Mutating an antibody Fv against a MafI family immunity protein

The target, a MafI family immunity protein from Actinomycetes, had this sequence: MEPDYFMWVAAELRELASRLRGRLSDSAERLVEEYVSVNELGLALESLVDALAEAEQPVSADERATMLALANPMGLQDEVTRALAFCPLP

The starting Fv had these VH and VL sequences: VH: QVQLVESGGGVVQPGRSLRLSCAASGFTFSSSFMHWVRQTTGKGLEWVAIISSDGDDTYYADSVKGRLTISRDNSKNTLYLQMNSLRVEDTALYYCARTPLLLTPSSDEKAIWGQGTMVTVSS VL: DIQMTQSPSTLSASVGDRVTITCRASQSVYDLLAWYQQKPGKAPNLLIYKASTLESGVPSRFSGSGSGTEFTLTISSLQPDDFATYYCQQFFSSFTFGQGTRVEIK

The two are predicted to dock like this:
Amino acid sequence: MEPDYFMWVAAELRELASRLRGRLSDSAERLVEEYVSVNELGLALESLVDALAEAEQPVSADERATMLALANPMGLQDEVTRALAFCPLP
Amino acid sequence: QVQLVESGGGVVQPGRSLRLSCAASGFTFSSSFMHWVRQTTGKGLEWVAIISSDGDDTYYADSVKGRLTISRDNSKNTLYLQMNSLRVEDTALYYCARTPLLLTPSSDEKAIWGQGTMVTVSS
Amino acid sequence: DIQMTQSPSTLSASVGDRVTITCRASQSVYDLLAWYQQKPGKAPNLLIYKASTLESGVPSRFSGSGSGTEFTLTISSLQPDDFATYYCQQFFSSFTFGQGTRVEIK
Repeated sequence: MEPDYFMWVAAELRELASRLRGRLSDSAERLVEEYVSVNELGLALESLVDALAEAEQPVSADERATMLALANPMGLQDEVTRALAFCPLP
Repeated sequence: QVQLVESGGGVVQPGRSLRLSCAASGFTFSSSFMHWVRQTTGKGLEWVAIISSDGDDTYYADSVKGRLTISRDNSKNTLYLQMNSLRVEDTALYYCARTPLLLTPSSDEKAIWGQGTMVTVSS
Repeated sequence: DIQMTQSPSTLSASVGDRVTITCRASQSVYDLLAWYQQKPGKAPNLLIYKASTLESGVPSRFSGSGSGTEFTLTISSLQPDDFATYYCQQFFSSFTFGQGTRVEIK
């Protein structure tokens, strides 16, 4: 099967969630994967950053760059920026 | 300053191998999808391969599948192209690139190309 | 693979002319299309991303339009610096380029 743009976005989103293991609750991890599995990539990203913001989890500069890159094709740049304002740097 | 620098090109006989390298600096390499793209006067630009930011997912143009392998070492900020079983039609200027797959319009996430490294396959 | 067909292959124009280059995809690529400018001996330079978004630092005389299968790059008033070869590239699948359009001085 030839991969398309959305499959690459989903792969990057899953990798990001894996790197954040331990900073996300088990329920947040399940919700993110559930959204990715049904191709609701925007809801997956929002759920991920909202969970980090609610818990005020540290997010590195590299991770922020990845989250903002993922936000662009989904039109979520403002939402991700606002959530990341609650996350300290490590 | 944002930079990609390719190396490892040369003149080789058909059936031989080469390994190209691409050194990255000035941006977060480990968060970027990376590509190899090649160019000839006869065919113009031709996409060769893509690799995900962590290196776990790769995809290749049909013309190179099974012969060329893209890889990366994020600890060294380096992208690679292993080229096996080279053919005359693989003769090209090879670029590494960060292209707009996940690009944003922000100044920190621009498309970046190297200057290329020449591979010539001839008997 | 998705085929990308540019037209024209070569275009002769004078400074001040309005220049239009088209790119047609063999299937829908949504808005996932970029335009590049390339001068001899240089790497391609991104002009437009997502069909119509101008890359920072690119002069406003460049614009892009289209979606689905048909896309247009327009230079509203050609300048000496714009004599170059232009390529489209789709980013939906297999990342194929058009064959290029060379814009040369009349």

The site was largely helical, running from the target's N-terminal loop along the helix bearing Tyr5, Trp8, Glu12 and Glu15 and across to Asp62 and Thr66. VH side chains surrounded Trp8, while VL lay against the N-terminal residues and Tyr5. All structures and binding effects were computed, and none was measured. Numbering is sequential along each chain; binder residues carry VH or VL, and unprefixed residues belong to the target.

1. Introduced into the starting Fv, VH Phe33 to Ile, VH Asp54 to Asn, VH Tyr59 to Phe and VH Leu101 to Asn produced a large loss in predicted binding. In the parent sequence, VH Phe33 and VH Tyr59 both lay against Trp8, and VH Asp54 sat near the like-charged Glu15. Any benefit from removing that charge may have been outweighed by disturbed packing, but the candidate had no reliable pose to show this.

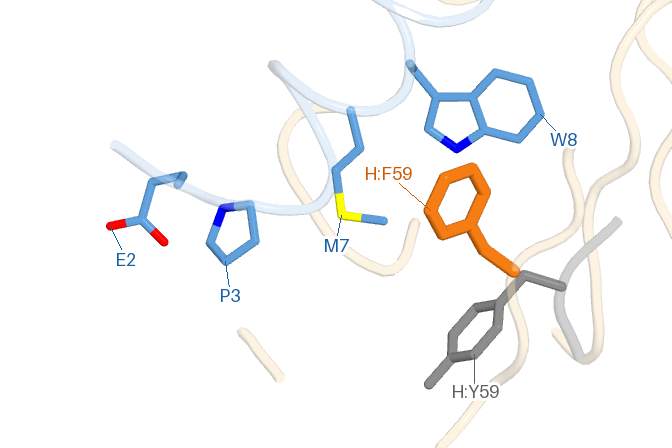
VH Tyr59 to Phe near Glu2, Pro3 and Trp8, with the old side chain gray, the new one orange and target residues blue. Throughout, dashed lines are the polar contacts of just the one model drawn; some don't hold up in repeat predictions, and the text doesn't count them.

2. The candidate bearing VH Ser52 to Ile and VL Tyr49 to Arg fell far below the parent sequence in predicted binding. VH Ser52 had rested against Trp8, whereas VL Tyr49 had no consistent target contact. A branched side chain could have crowded the indole, although the binding mode was uncertain and either mutation might have been responsible.

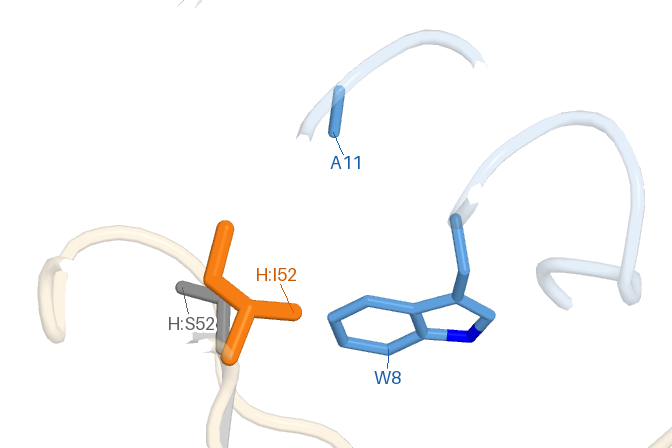
VH Ser52 to Ile, overlaid on the parent pose beside Trp8 and Ala11.

3. Taken together, VH Phe33 to Leu, VH Asp57 to Asn, VH Thr104 to Leu and VL Phe92 to Tyr were a predicted setback. The original residues had touched Trp8 and Glu12 (VH 33), Trp8 (VH 57), the edge of the Leu68 to Asn72 stretch (VH 104), and Asp4 through Phe6 (VL 92). With scattered mutations and no dependable structure, the cause could not be located.

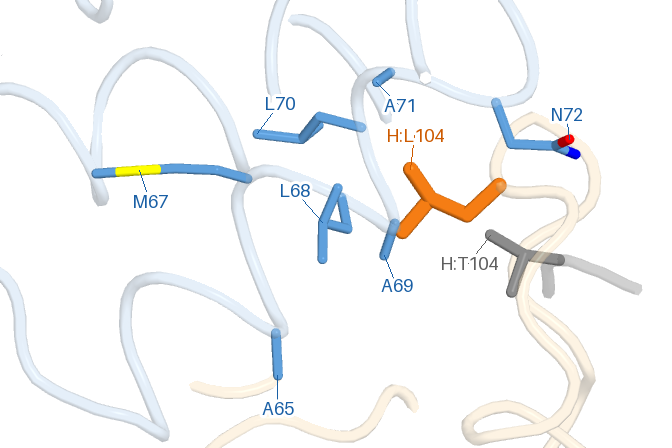
VH Thr104 to Leu, superimposed on the parent pose near Leu68, Ala69 and Asn72.

4. The VH Asp57 to Thr, VL Phe91 to Leu candidate was modelled as neither stronger nor weaker than the parent sequence, which was retained. VH Thr57 met Trp8 as the aspartate had, and VL Leu91 only grazed Tyr5, like its predecessor. VH Asp56 no longer approached Glu15, with no evident net benefit. Neither original side chain appeared essential.

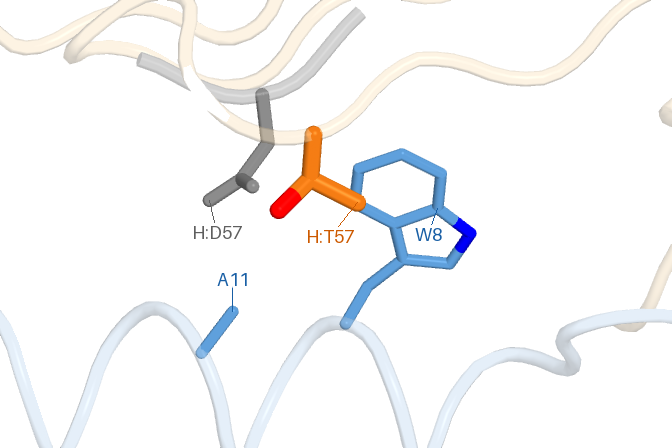
VH Asp57 to Thr beside Trp8 and Ala11.

5. With VH Phe33 to Tyr, VH Asp57 to Asn, VH Tyr59 to Arg and VL Phe95 to Tyr, predicted affinity was lower than that of the parent sequence. All four positions had bordered Trp8, VL Phe95 only marginally. Adding hydroxyls and a positive charge around the indole may have spoiled its nonpolar packing, though no trustworthy pose emerged.

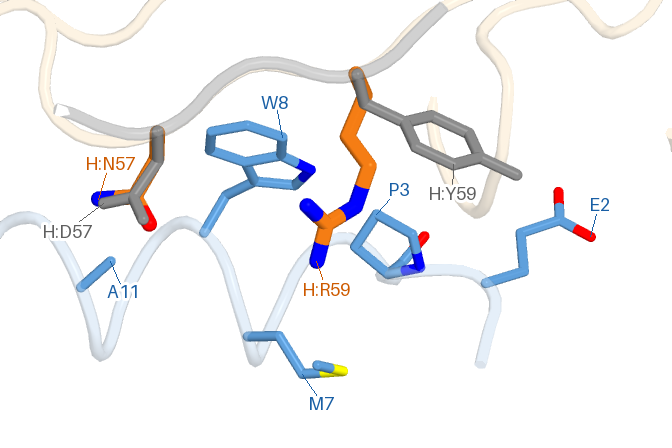
VH Tyr59 to Arg and VH Asp57 to Asn, laid over the parent pose near Glu2, Pro3 and Trp8.

6. Introducing VH Asp57 to Ile and VL Phe92 to Tyr produced no net change in predicted binding, and neither was carried forward. VH Ile57 kept the Trp8 contact. VL Tyr92 preserved the main-chain hydrogen bond with Tyr5 and added a hydrogen bond to Asp4, but gave up packing on Phe6. The gains and losses may simply have cancelled.

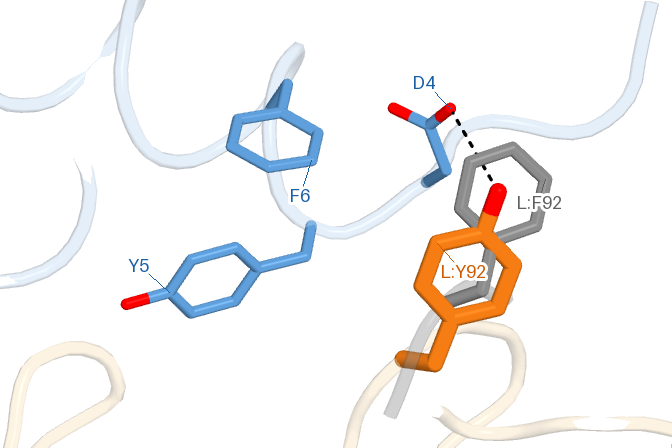
VL Phe92 to Tyr alongside Asp4, Tyr5 and Phe6.

7. The binder bearing VH Ile50 to Leu, VH Asp57 to Tyr, VH Thr104 to Asn and VL Phe92 to Leu was predicted to underperform the parent sequence. Two mutations reshaped residues touching Trp8, one altered a peripheral contact near Ala69, and the last removed the ring lying on Asp4 and Phe6. Poorer shape complementarity was plausible, but the complex could not be placed with confidence.

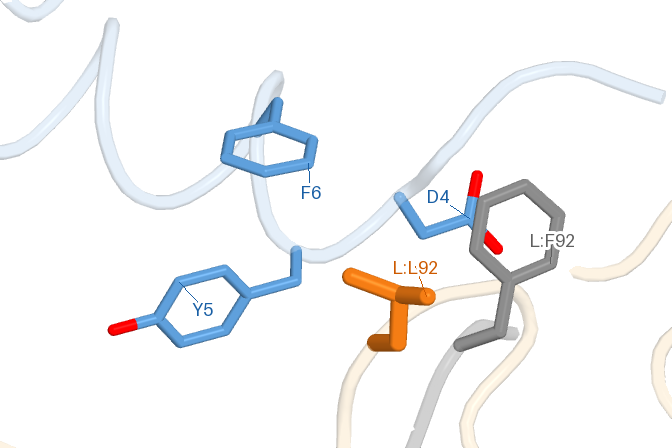
VL Phe92 to Leu next to Asp4, Tyr5 and Phe6.

8. The pair VL Leu32 to Phe and VL Phe95 to Val amounted to a large predicted setback. VL Leu32 had packed against Tyr5, and VL Phe95 had brushed Trp8. Enlarging the first could have crowded Tyr5, while shrinking the second could have left a cavity; without a settled pose, these remained guesses.

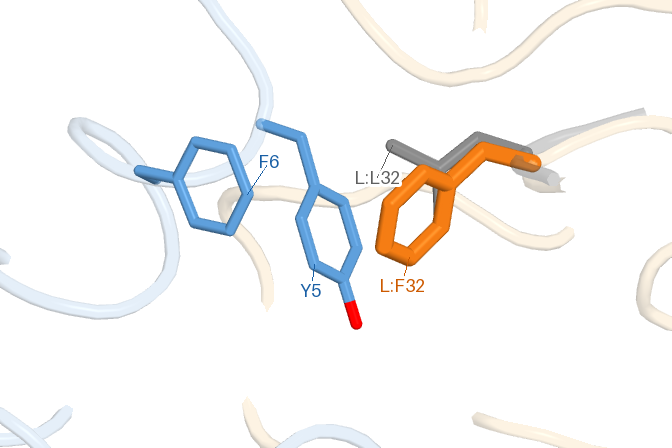
VL Leu32 to Phe, overlaid on the parent pose by Tyr5 and Phe6.

9. Built from the parent sequence, the VH Ile50 to Lys, VH Leu102 to Phe candidate was modelled as a much weaker binder. VH Ile50 had offered Trp8 a hydrocarbon surface, and VH Leu102 had lightly touched Tyr5 and Val9. No reliable complex was obtained, but burying a lysine is usually costly, and the phenyl ring may also have fitted poorly.

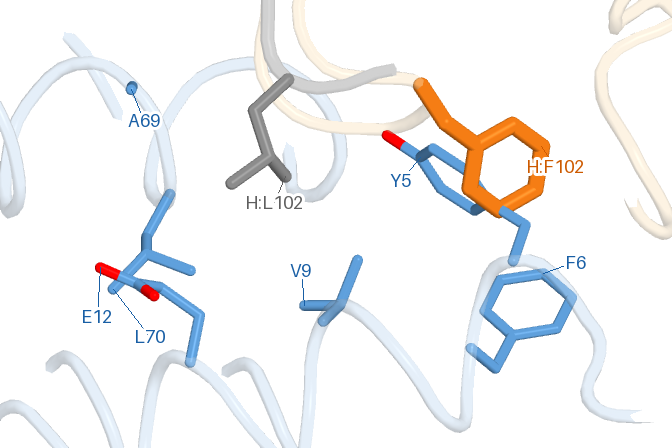
VH Leu102 to Phe, superimposed on the parent pose among Tyr5, Val9, Ala69 and Leu70.

10. With VH Phe33 to Leu and VH Thr99 to Asp, predicted affinity was much higher, and this candidate became the parent sequence. VH Leu33 kept the packing on Trp8 and Glu12. VH Thr99 had made no stable contact, whereas VH Asp99 packed against Tyr5 and hydrogen-bonded to it, a carboxylate being a good acceptor for a phenolic hydroxyl. VH Ser53 also gained a main-chain hydrogen bond to Glu12. The Tyr5 bond was an attractive explanation, especially as VH Leu33 had appeared in the weaker candidate 3, but neither mutation was tested alone.

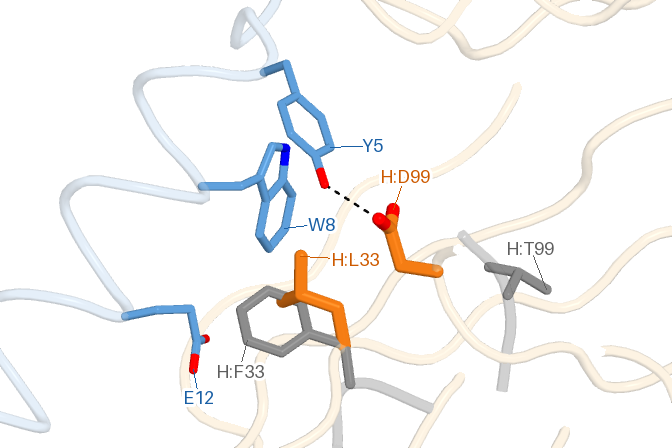
VH Phe33 to Leu and VH Thr99 to Asp with Tyr5, Trp8 and Glu12.

11. Introduced into the new parent sequence, VH Thr28 to Pro, VH Tyr59 to Trp, VH Leu101 to Val and VH Leu103 to Tyr produced a gain in predicted binding, and all were kept. VH Trp59 covered Glu2, Pro3 and Trp8 with a broader ring. VH Val101 still met Tyr5, but also reached Pro73 and made a main-chain hydrogen bond to Asn72, while neighbouring VH Leu102 gained a main-chain bond to Tyr5 and packed on Val9. VH Pro28 forfeited a hydrogen bond to Asp62, and VH Tyr103 remained peripheral. Better seating of CDR-H3 may have outweighed that lost bond.

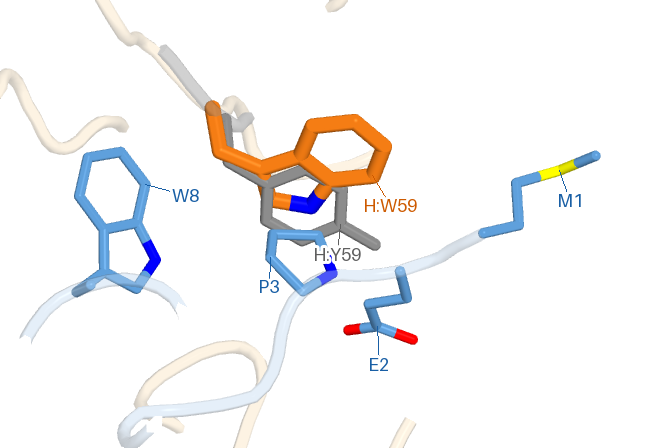
VH Tyr59 to Trp against Met1, Glu2, Pro3 and Trp8.

12. The binder bearing VH Asp54 to Thr and VH Leu102 to Ile outperformed the parent sequence in the prediction and replaced it. VH Thr54 still packed on Glu15, without setting one carboxylate against another. VH Ile102 retained the main-chain bond to Tyr5 and the packing on Tyr5, Val9, Glu12 and Leu70, trading Pro73 for Ala69. Charge relief and a better aliphatic fit could each have contributed.

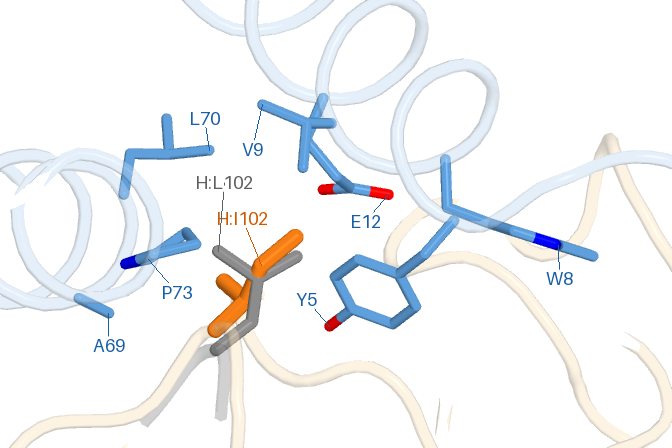
VH Leu102 to Ile among Tyr5, Val9, Glu12, Ala69, Leu70 and Pro73.

13. In combination, VH Ser52 to Glu, VH Trp59 to Tyr, VH Asp99 to Thr and VH Ile102 to Leu were a large predicted setback. Three mutations restored starting residues, removing the carboxylate that had bonded to Tyr5 and altering the packing on Trp8 and Val9. The fourth put a larger, acidic residue beside Trp8 on an already acidic surface. Any could have mattered, and the pose was too uncertain to distinguish them.

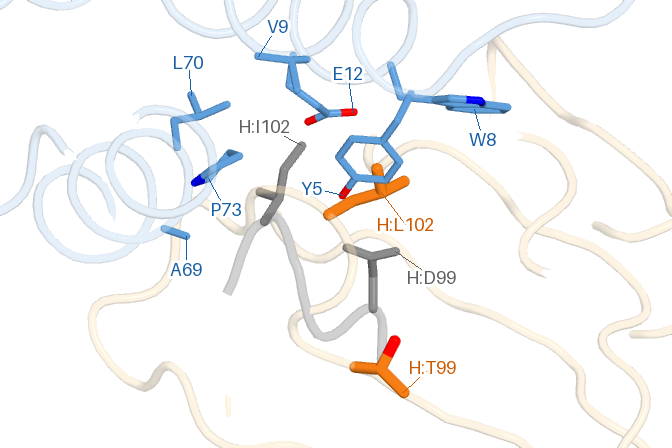
VH Ile102 to Leu and VH Asp99 to Thr, laid over the parent pose near Tyr5, Trp8 and Val9.

14. The VH Thr54 to Ile, VH Asp99 to Glu candidate was modelled as far weaker than the parent sequence. VH Ile54 maintained the Glu15 contact, but VH Glu99 no longer engaged Tyr5. VH Val101 also lost Tyr5 and its bond to Asn72, and VH Trp59 left Trp8; a new hydrogen bond from VH Tyr103 to Glu12 evidently did not compensate. The extra methylene at VH 99 probably misplaced the carboxylate, though a cost from VH Ile54 was not excluded.

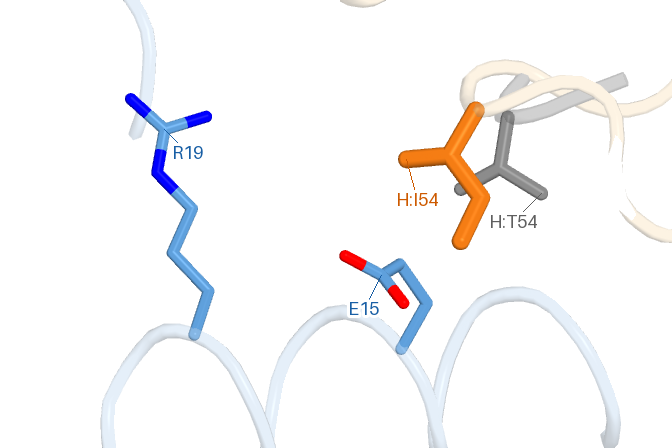
VH Thr54 to Ile beside Glu15 and Arg19.

15. With VH Leu33 to Arg, VH Thr54 to Ser, VH Pro100 to Met and VL Tyr49 to Met, predicted affinity was much lower than that of the parent sequence. VH Ser54 hydrogen-bonded to Glu15, but VH Arg33 lost Tyr5 while still touching Trp8 and Glu12, and neither methionine kept its predecessor's contact with Asn72. VH Asp99 lost its Tyr5 bond, VH Ser52 and VH Trp59 left Trp8, and VH Asp56 again approached Glu15. A long, charged residue amid the aromatic contacts may have unsettled them all.

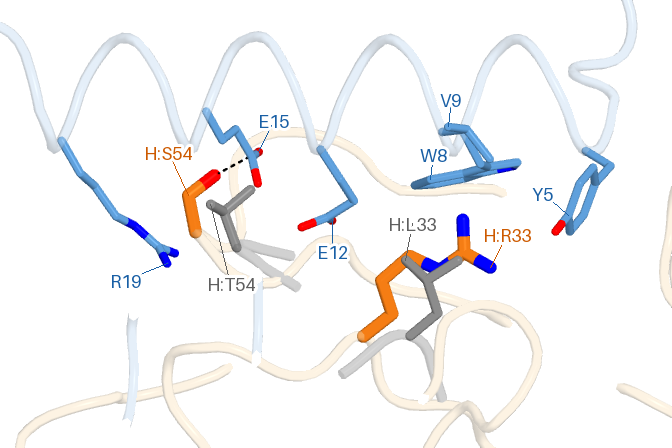
VH Leu33 to Arg and VH Thr54 to Ser near Tyr5, Trp8, Glu12 and Glu15.

The best design was candidate 12, carrying VH Pro28, VH Leu33, VH Thr54, VH Trp59, VH Asp99, VH Val101, VH Tyr103 and VH Ile102. It had a confidently modelled interface and far better predicted binding than the starting Fv.

Its sequences were: VH: QVQLVESGGGVVQPGRSLRLSCAASGFPFSSSLMHWVRQTTGKGLEWVAIISSTGDDTWYADSVKGRLTISRDNSKNTLYLQMNSLRVEDTALYYCARDPVIYTPSSDEKAIWGQGTMVTVSS VL: DIQMTQSPSTLSASVGDRVTITCRASQSVYDLLAWYQQKPGKAPNLLIYKASTLESGVPSRFSGSGSGTEFTLTISSLQPDDFATYYCQQFFSSFTFGQGTRVEIK

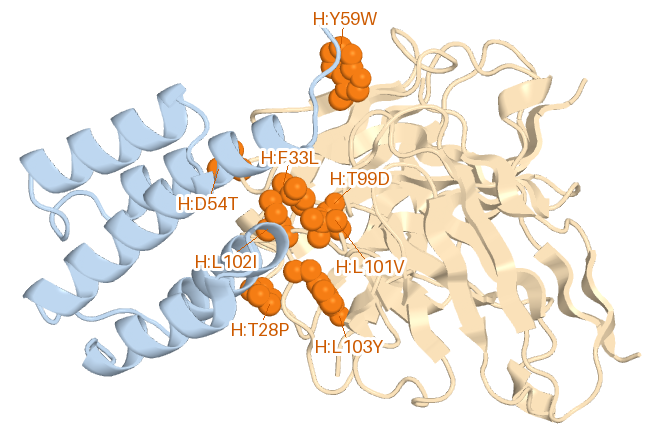
The whole final complex, with the target pale blue, the binder pale orange and side chains differing from the start as orange spheres.

The predictions favored a binder built around Tyr5 and Trp8. Tyr5 was best served by a short carboxylate at VH 99, aliphatic packing from VH Leu33, VH Val101, VH Ile102 and VL Leu32, and main-chain bonds from VH 102 and VL 92, where either Phe or Tyr was compatible. Trp8 was best enclosed by VH Leu33, VH Ile50, a small VH Ser52 and a broad VH Trp59, while VH 57 accepted Asp, Thr or Ile. Toward the rim, the favored design had VH Ser53 bonded to Glu12, a neutral VH Thr54 beside Glu15, and CDR-H3 against Ala69, Asn72 and Pro73.

The predictions argued against lengthening VH 99, enlarging VH 52 or VL 32, and placing long charged side chains around Trp8, even positive ones on this acidic target. New peripheral hydrogen bonds did not make up for disrupted aromatic contacts. Because every candidate combined mutations, these preferences at individual positions remained inferences.